Scientist: A tryptophan sits in a mostly helical site on our target, a DUF86 domain-containing protein from Pseudomonadota.

The target sequence is: MSDSRLPQYLDEMRRAADNARDFVSGMSLDAFRLDKRTQQAVAMSIIIIGEAATQIMDRYQAFTEAHSDWHWLAMRGMRNRIAHSYFTIDMKIVWTTVQTEIPEILSQLNAISE

The starting minibinder, 76 residues long, is: PSEEEIAEIKKQAAKKAVKKAMKKAKKEIKKKAKKPNAPMAKNQLKYAKKLYKKADTEDQAQFVMDVVNEILSELQ

In silico complex, binder last:
Amino acid sequence: MSDSRLPQYLDEMRRAADNARDFVSGMSLDAFRLDKRTQQAVAMSIIIIGEAATQIMDRYQAFTEAHSDWHWLAMRGMRNRIAHSYFTIDMKIVWTTVQTEIPEILSQLNAISE
Amino acid sequence: PSEEEIAEIKKQAAKKAVKKAMKKAKKEIKKKAKKPNAPMAKNQLKYAKKLYKKADTEDQAQFVMDVVNEILSELQ
Repeated sequence: MSDSRLPQYLDEMRRAADNARDFVSGMSLDAFRLDKRTQQAVAMSIIIIGEAATQIMDRYQAFTEAHSDWHWLAMRGMRNRIAHSYFTIDMKIVWTTVQTEIPEILSQLNAISE
Repeated sequence: PSEEEIAEIKKQAAKKAVKKAMKKAKKEIKKKAKKPNAPMAKNQLKYAKKLYKKADTEDQAQFVMDVVNEILSELQ
């Protein structure tokens, strides 16, 4: 047996990125700071992205090397920060991640989803 | 000192620490340039430098430190 889990990890990453983008759609930063449900949903989406990135880095190093311009270490770092420091993290960081990193991740994933 | 002054001191201290860590990461990437993960580490340091320039709070600077520490850990 040699079935790859890479497509599933990439799909998990894309679904989580789509969700994070959709959860904040039409929302201002000020509204985001007051919306604990959305904050938690977005935080979980980022954790899922970082966990998928971690699994790909650990198990599919050739793919990571071929896509060395993806922000692998930042994705893992944000997941670790949320997992260990959620109640002290500034939600502006979470918001900025969704506004700047999520579109880039989706663009990168779309470029390879032949 | 006011809360604003304390926050600025903490921000500047955090950014100073990040700058030192980025210099260390640049040195380690050069030392270990033959490792397969060196191109990723180099691209991530470039990204960390962008985040550093935009960091306007202690928490933003601390996230940049997290990225730099991930780079250093990966190169061990």

How do they meet?

Colleague: Everything we say about structures and binding comes from computation, not measurement. Binder helix 2 lays M40 against that tryptophan, W72, and Y47 against target H71. Helix 3 brings F63 to target M78 and acidic side chains to target R76 and R81. Each step makes substitutions in the incumbent, the best binder so far, and is judged against it.

Scientist: What do D66S, I71E and E74S do in helix 3?

Colleague: Predicted affinity decreases sharply. Binder D66 and E74 normally form salt bridges with target R81 and R76, while I71 touches target L73. The variant has no reliable placement, so lost charge pairing is only a plausible cause.

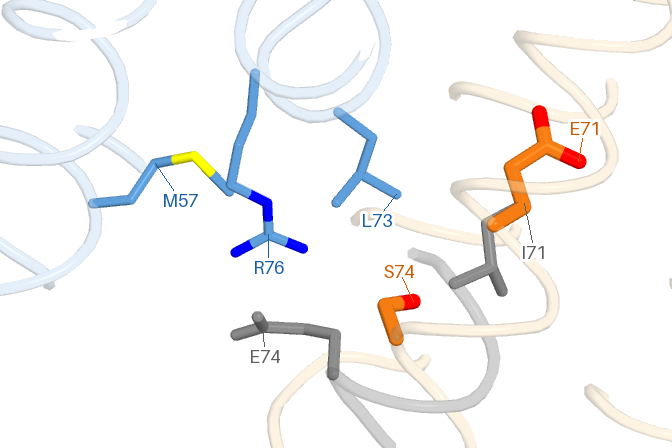
E74S and I71E near target L73 and R76, with old side chains gray, new ones orange and target residues blue. These views use one predicted model apiece and draw its polar contacts as dashes; the text follows the consensus of the predictions, so the two can differ.

Scientist: And N43G with E74Q?

Colleague: A large predicted loss, with no dependable complex. Glycine removes the side chain that hydrogen-bonds to target S68 and may loosen helix 2, while glutamine lacks the charge to pair with target R76.

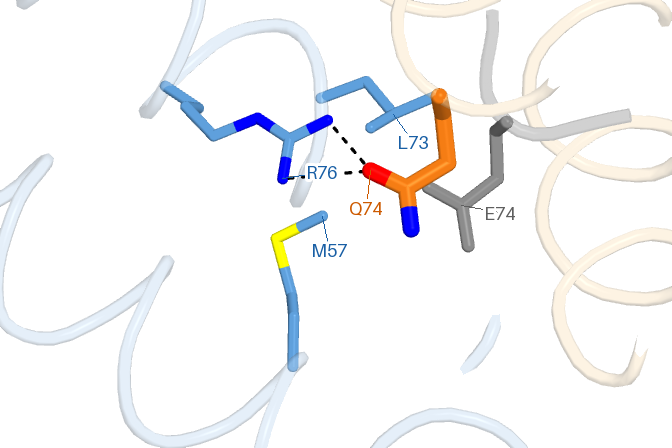
E74Q beside target L73 and R76.

Scientist: How about P36E, Y47D and Q62D?

Colleague: They are expected to hurt badly, and the binding geometry is uncertain. Binder Y47 lies against target H71 and A74 and hydrogen-bonds to E101, which aspartate might repel. The other substitutions also alter contacting residues, at target E65 and R81.

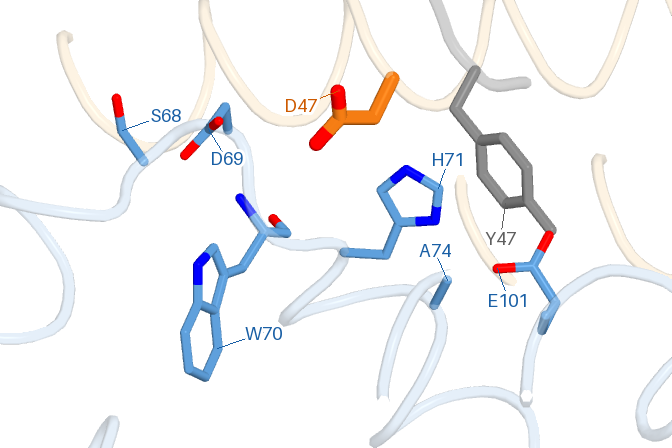
Y47D among target H71, A74 and E101.

Scientist: What comes of Q60E, Q62L and F63H?

Colleague: The trio underperforms in silico. Binder E60 gains a salt bridge to target K92, L62 only grazes target R81, and H63 touches target M78 and I93. Polar histidine may suit that greasy patch poorly.

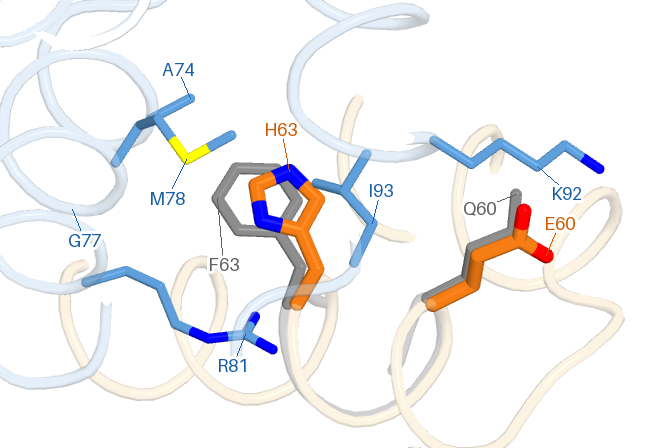
F63H and Q60E near target M78, K92 and I93.

Scientist: Suppose we pair P36Y with F63D?

Colleague: Predicted affinity decreases steeply, and no clear docking emerges. Aspartate would put a charge where phenylalanine covers target M78, probably a costly exchange, though the loop substitution beside target E65 may contribute.

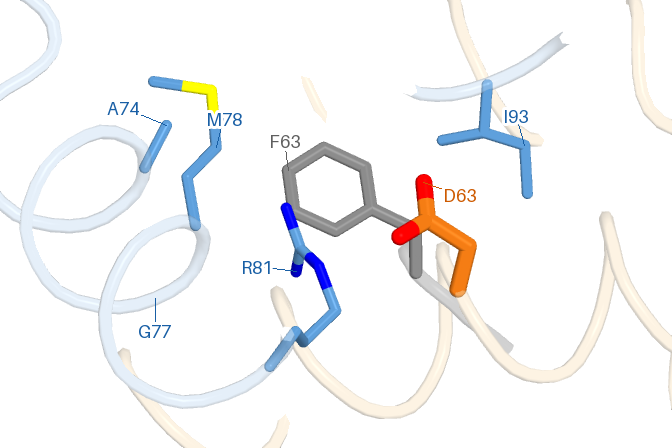
F63D near target M78 and I93.

Scientist: Y47F and F63Y remove one hydroxyl and add another. What happens?

Colleague: A predicted loss. Binder F47 keeps its packing but loses the hydrogen bond to target E101, while Y63 still meets target M78. Either the missing bond or the added polarity could be responsible.

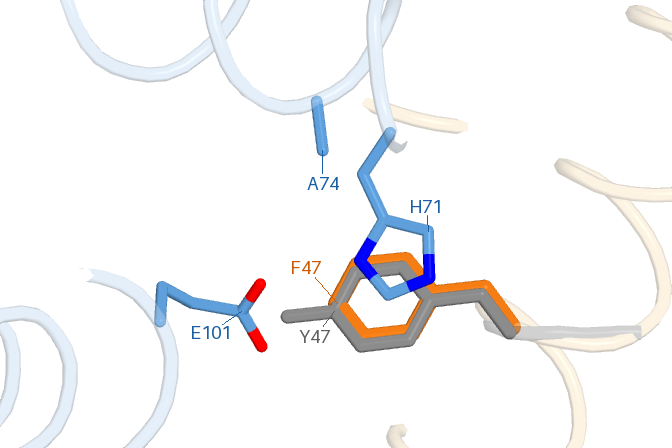
Y47F beside target H71, A74 and E101.

Scientist: What about M40Y, E70W and E74Y?

Colleague: These underperform severely in silico, without a trustworthy placement. Binder M40 originally nestles among target M57, T64, S68, W72 and L73. Three rings add bulk, and both acids that pair with target R76 disappear, so the cause is ambiguous.

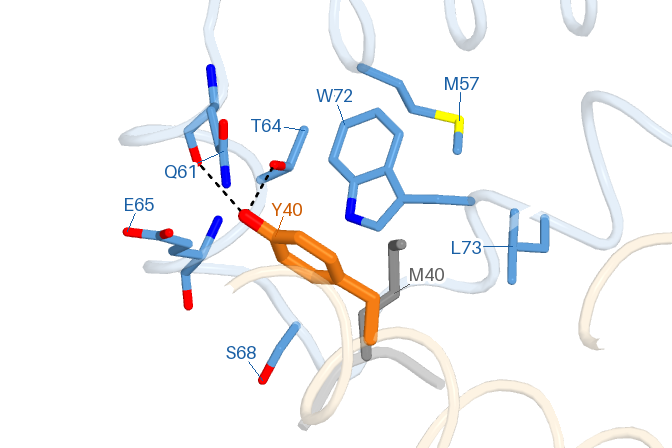
M40Y among target M57, T64, S68 and W72.

Scientist: And M40Y with Q62L?

Colleague: Predicted affinity increases, making this the incumbent. Binder Y40 rests on target T64, S68 and W72, while L62 scarcely reaches target R81. Elsewhere, binder Q44 gains hydrogen bonds to the target backbone at S68 and W70, and binder D56 pairs with target K92, although some contacts vanish. The ring may reseat helix 2, but neither substitution is isolated.

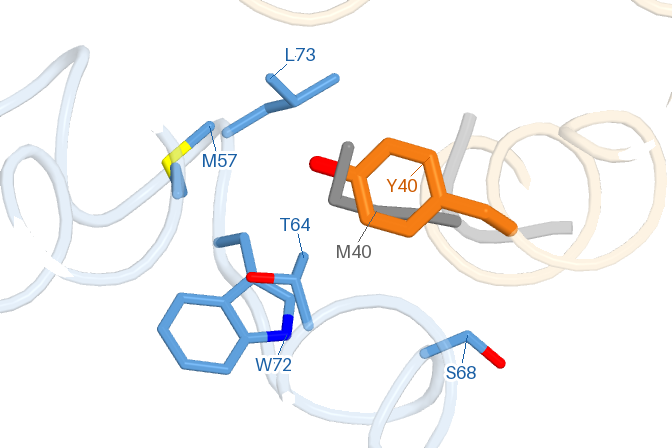
M40Y against target T64, S68 and W72.

Scientist: From there, what do Y40R and F63P do?

Colleague: They bring a large predicted loss. Binder R40 still touches target W72 and hydrogen-bonds to T64. But where the incumbent's F63 covers target A74, G77, M78 and I93, proline reaches only I93 and probably distorts helix 3.

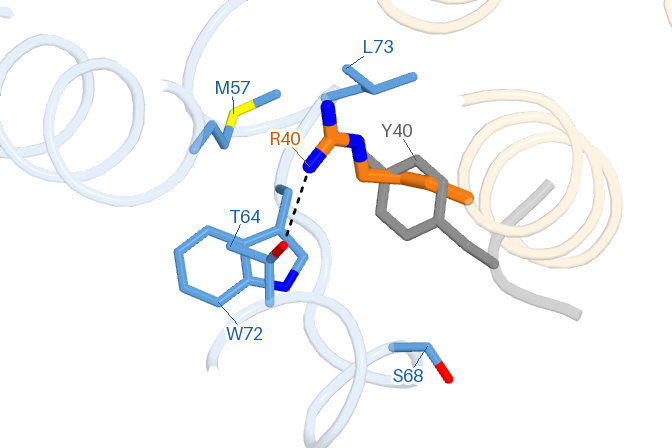
Y40R near target M57, T64 and W72.

Scientist: How do N43F, F63M and V67Q fare?

Colleague: Predicted affinity decreases greatly, leaving no credible arrangement. Phenylalanine cannot reproduce asparagine's hydrogen bond to target S68, and glutamine puts a polar group where valine meets target A74. Methionine's own effect is unknown.

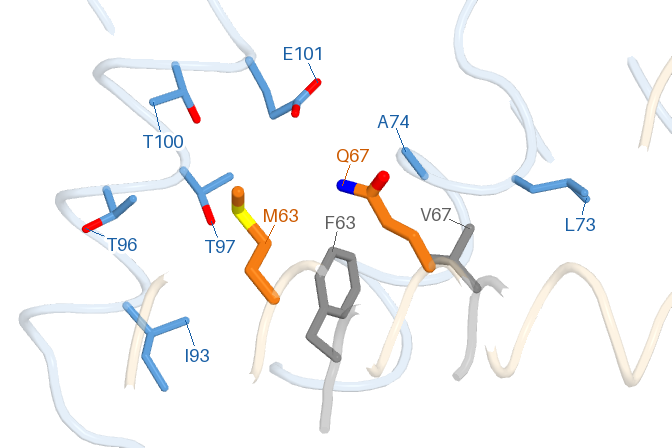
F63M and V67Q near target L73, A74 and I93.

Scientist: What of L62M and E70D?

Colleague: A predicted gain, and both carry forward. Binder M62 only brushes target R81, as leucine does, and D70 keeps glutamate's contact with target L73 and salt bridge to R76. These unchanged contacts don't explain the gain.

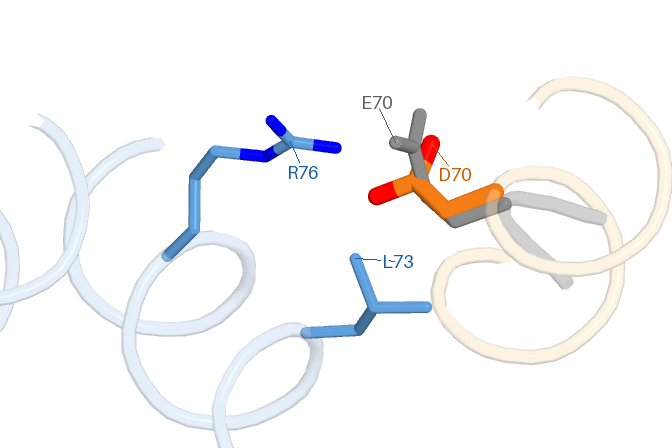
E70D beside target L73 and R76.

Scientist: Then Y47Q, L51M and F63Y?

Colleague: They are expected to hurt. Binder Q47 hydrogen-bonds to target D69 and H71 but leaves A74 and E101. Binder M51 reaches target A74, and Y63 bonds to that alanine's backbone while losing target I93. The new bonds apparently don't repay what is lost.

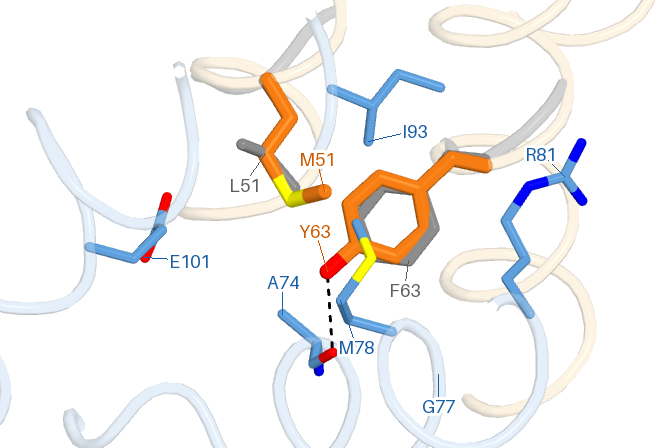
F63Y and L51M near target A74, M78 and I93.

Scientist: What happens with Y47F, K50M and D70E?

Colleague: A heavy predicted loss, with no reliable complex. The hydroxyl that bonds to target E101 goes, as does a lysine near target E104, which may have offered some attraction. Glutamate at binder position 70 is tolerated in earlier incumbents, so it seems an unlikely sole cause.

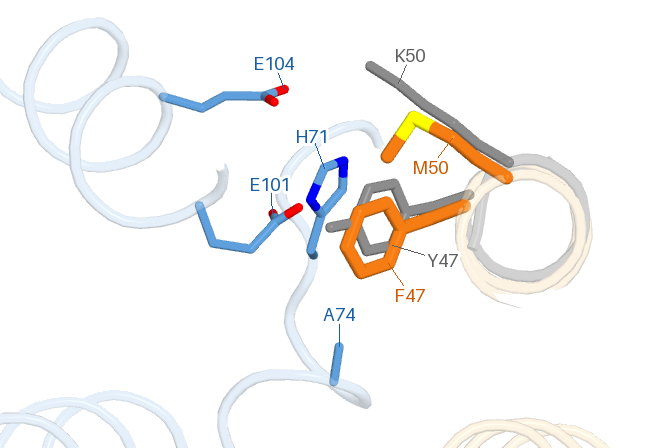
Y47F and K50M near target H71, E101 and E104.

Scientist: And the step combining L51A and E74L?

Colleague: Predicted affinity decreases. Binder A51 has no steady contact, and L74 gives up the salt bridge to target R76 while hardly reaching L73. Binder D59 also loses its bridge to target R81. As in earlier steps, position 74 seems to prefer an acid.

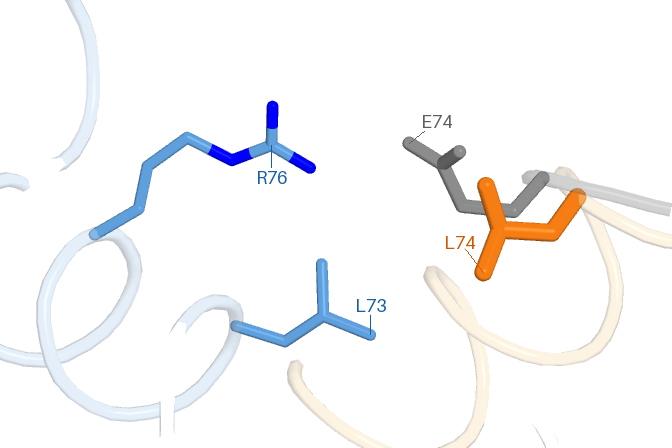
E74L beside target L73 and R76.

Scientist: How about Y40L and D59T?

Colleague: That pair underperforms in silico. Binder L40 keeps tyrosine's target partners, T64, S68 and W72, though perhaps with less surface. Binder T59 trades the salt bridge with target R81 for contact with D90 and I93.

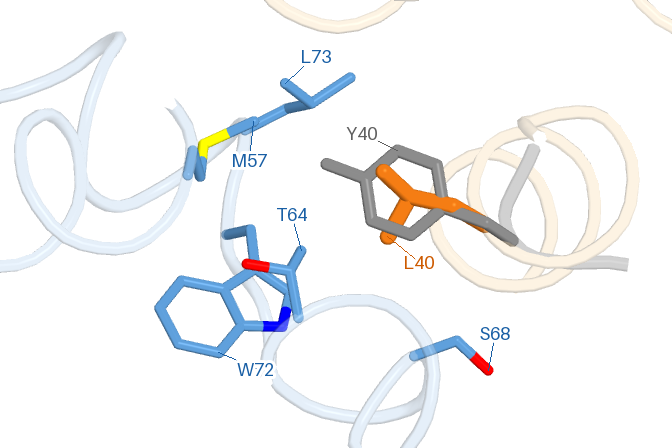
Y40L against target T64, S68 and W72.

Scientist: What do D59Q and F63V give?

Colleague: A large predicted loss. Binder Q59 exchanges the bridge to target R81 for contacts that include backbone hydrogen bonds at T88 and D90. Valine retains only target M78 from phenylalanine's broad patch; it is probably too short, and its branching suits helices poorly.

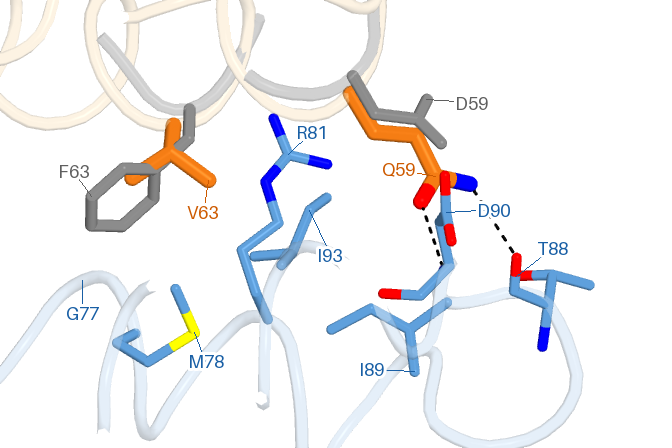
D59Q and F63V near target M78, R81, T88 and D90.

Scientist: And Y40R with D66Y?

Colleague: They are expected to hurt greatly, and the binder finds no convincing position. It gives up both the ring against target W72 and an acid paired with target R81; either could matter.

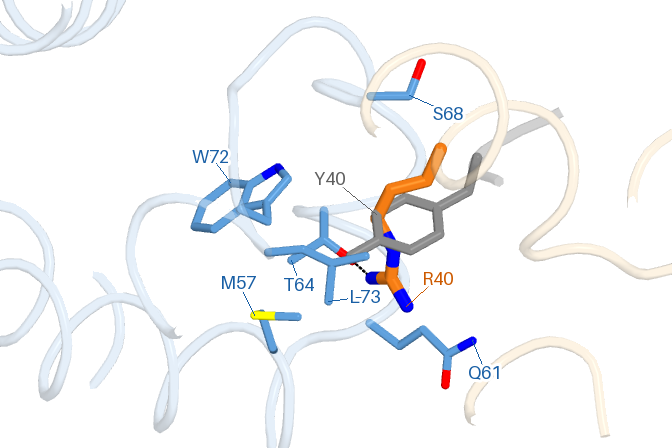
Y40R among target T64, S68 and W72.

Scientist: What about M22E, M62L and F63L?

Colleague: This design outperforms the incumbent in silico and replaces it. Binder L62 now leans on target R81, and L63 holds target G77, M78 and I93. Binder D59 shifts from target R81 to I89 and I93, while E22, in helix 1, makes no steady contact. Leucine may fit the hydrophobic patch compactly, but the credit cannot be divided.

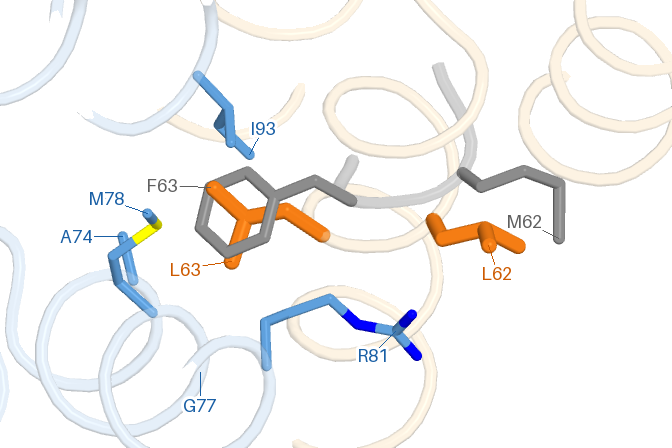
F63L and M62L near target G77, M78, R81 and I93.

Scientist: Which design is best overall?

Colleague: That one, carrying M22E, M40Y, Q62L, F63L and E70D. It has a confidently modelled interface and a large predicted gain over the start.

Its sequence is: PSEEEIAEIKKQAAKKAVKKAEKKAKKEIKKKAKKPNAPYAKNQLKYAKKLYKKADTEDQALLVMDVVNDILSELQ

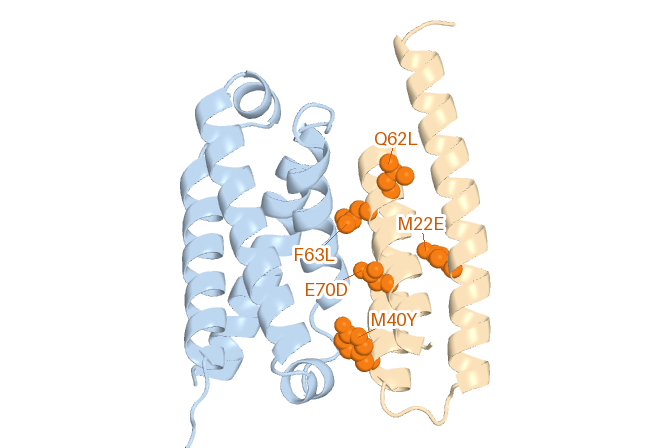
The final complex, with the target pale blue, the binder pale orange and side chains that differ from the start as orange spheres.

Scientist: So what does this target want from a binder?

Colleague: The substitutions come in groups, so individual preferences are inferred. On helix 2, the predictions favor tyrosine at 40 against target W72, and tyrosine at 47 covering target H71 and bonding to E101. Between them, the amides of binder N43 and Q44 bond to target S68 and the nearby backbone.

On helix 3, they favor leucine or phenylalanine at 63 against target M78 and I93, with nonpolar V67 over target L73 and A74. Acids flank that patch: binder D66 for target R81, and binder D70 and E74 for target R76. They disfavor designs that remove those acids, replace Y47, put arginine at 40, or place a polar residue, valine or proline at 63.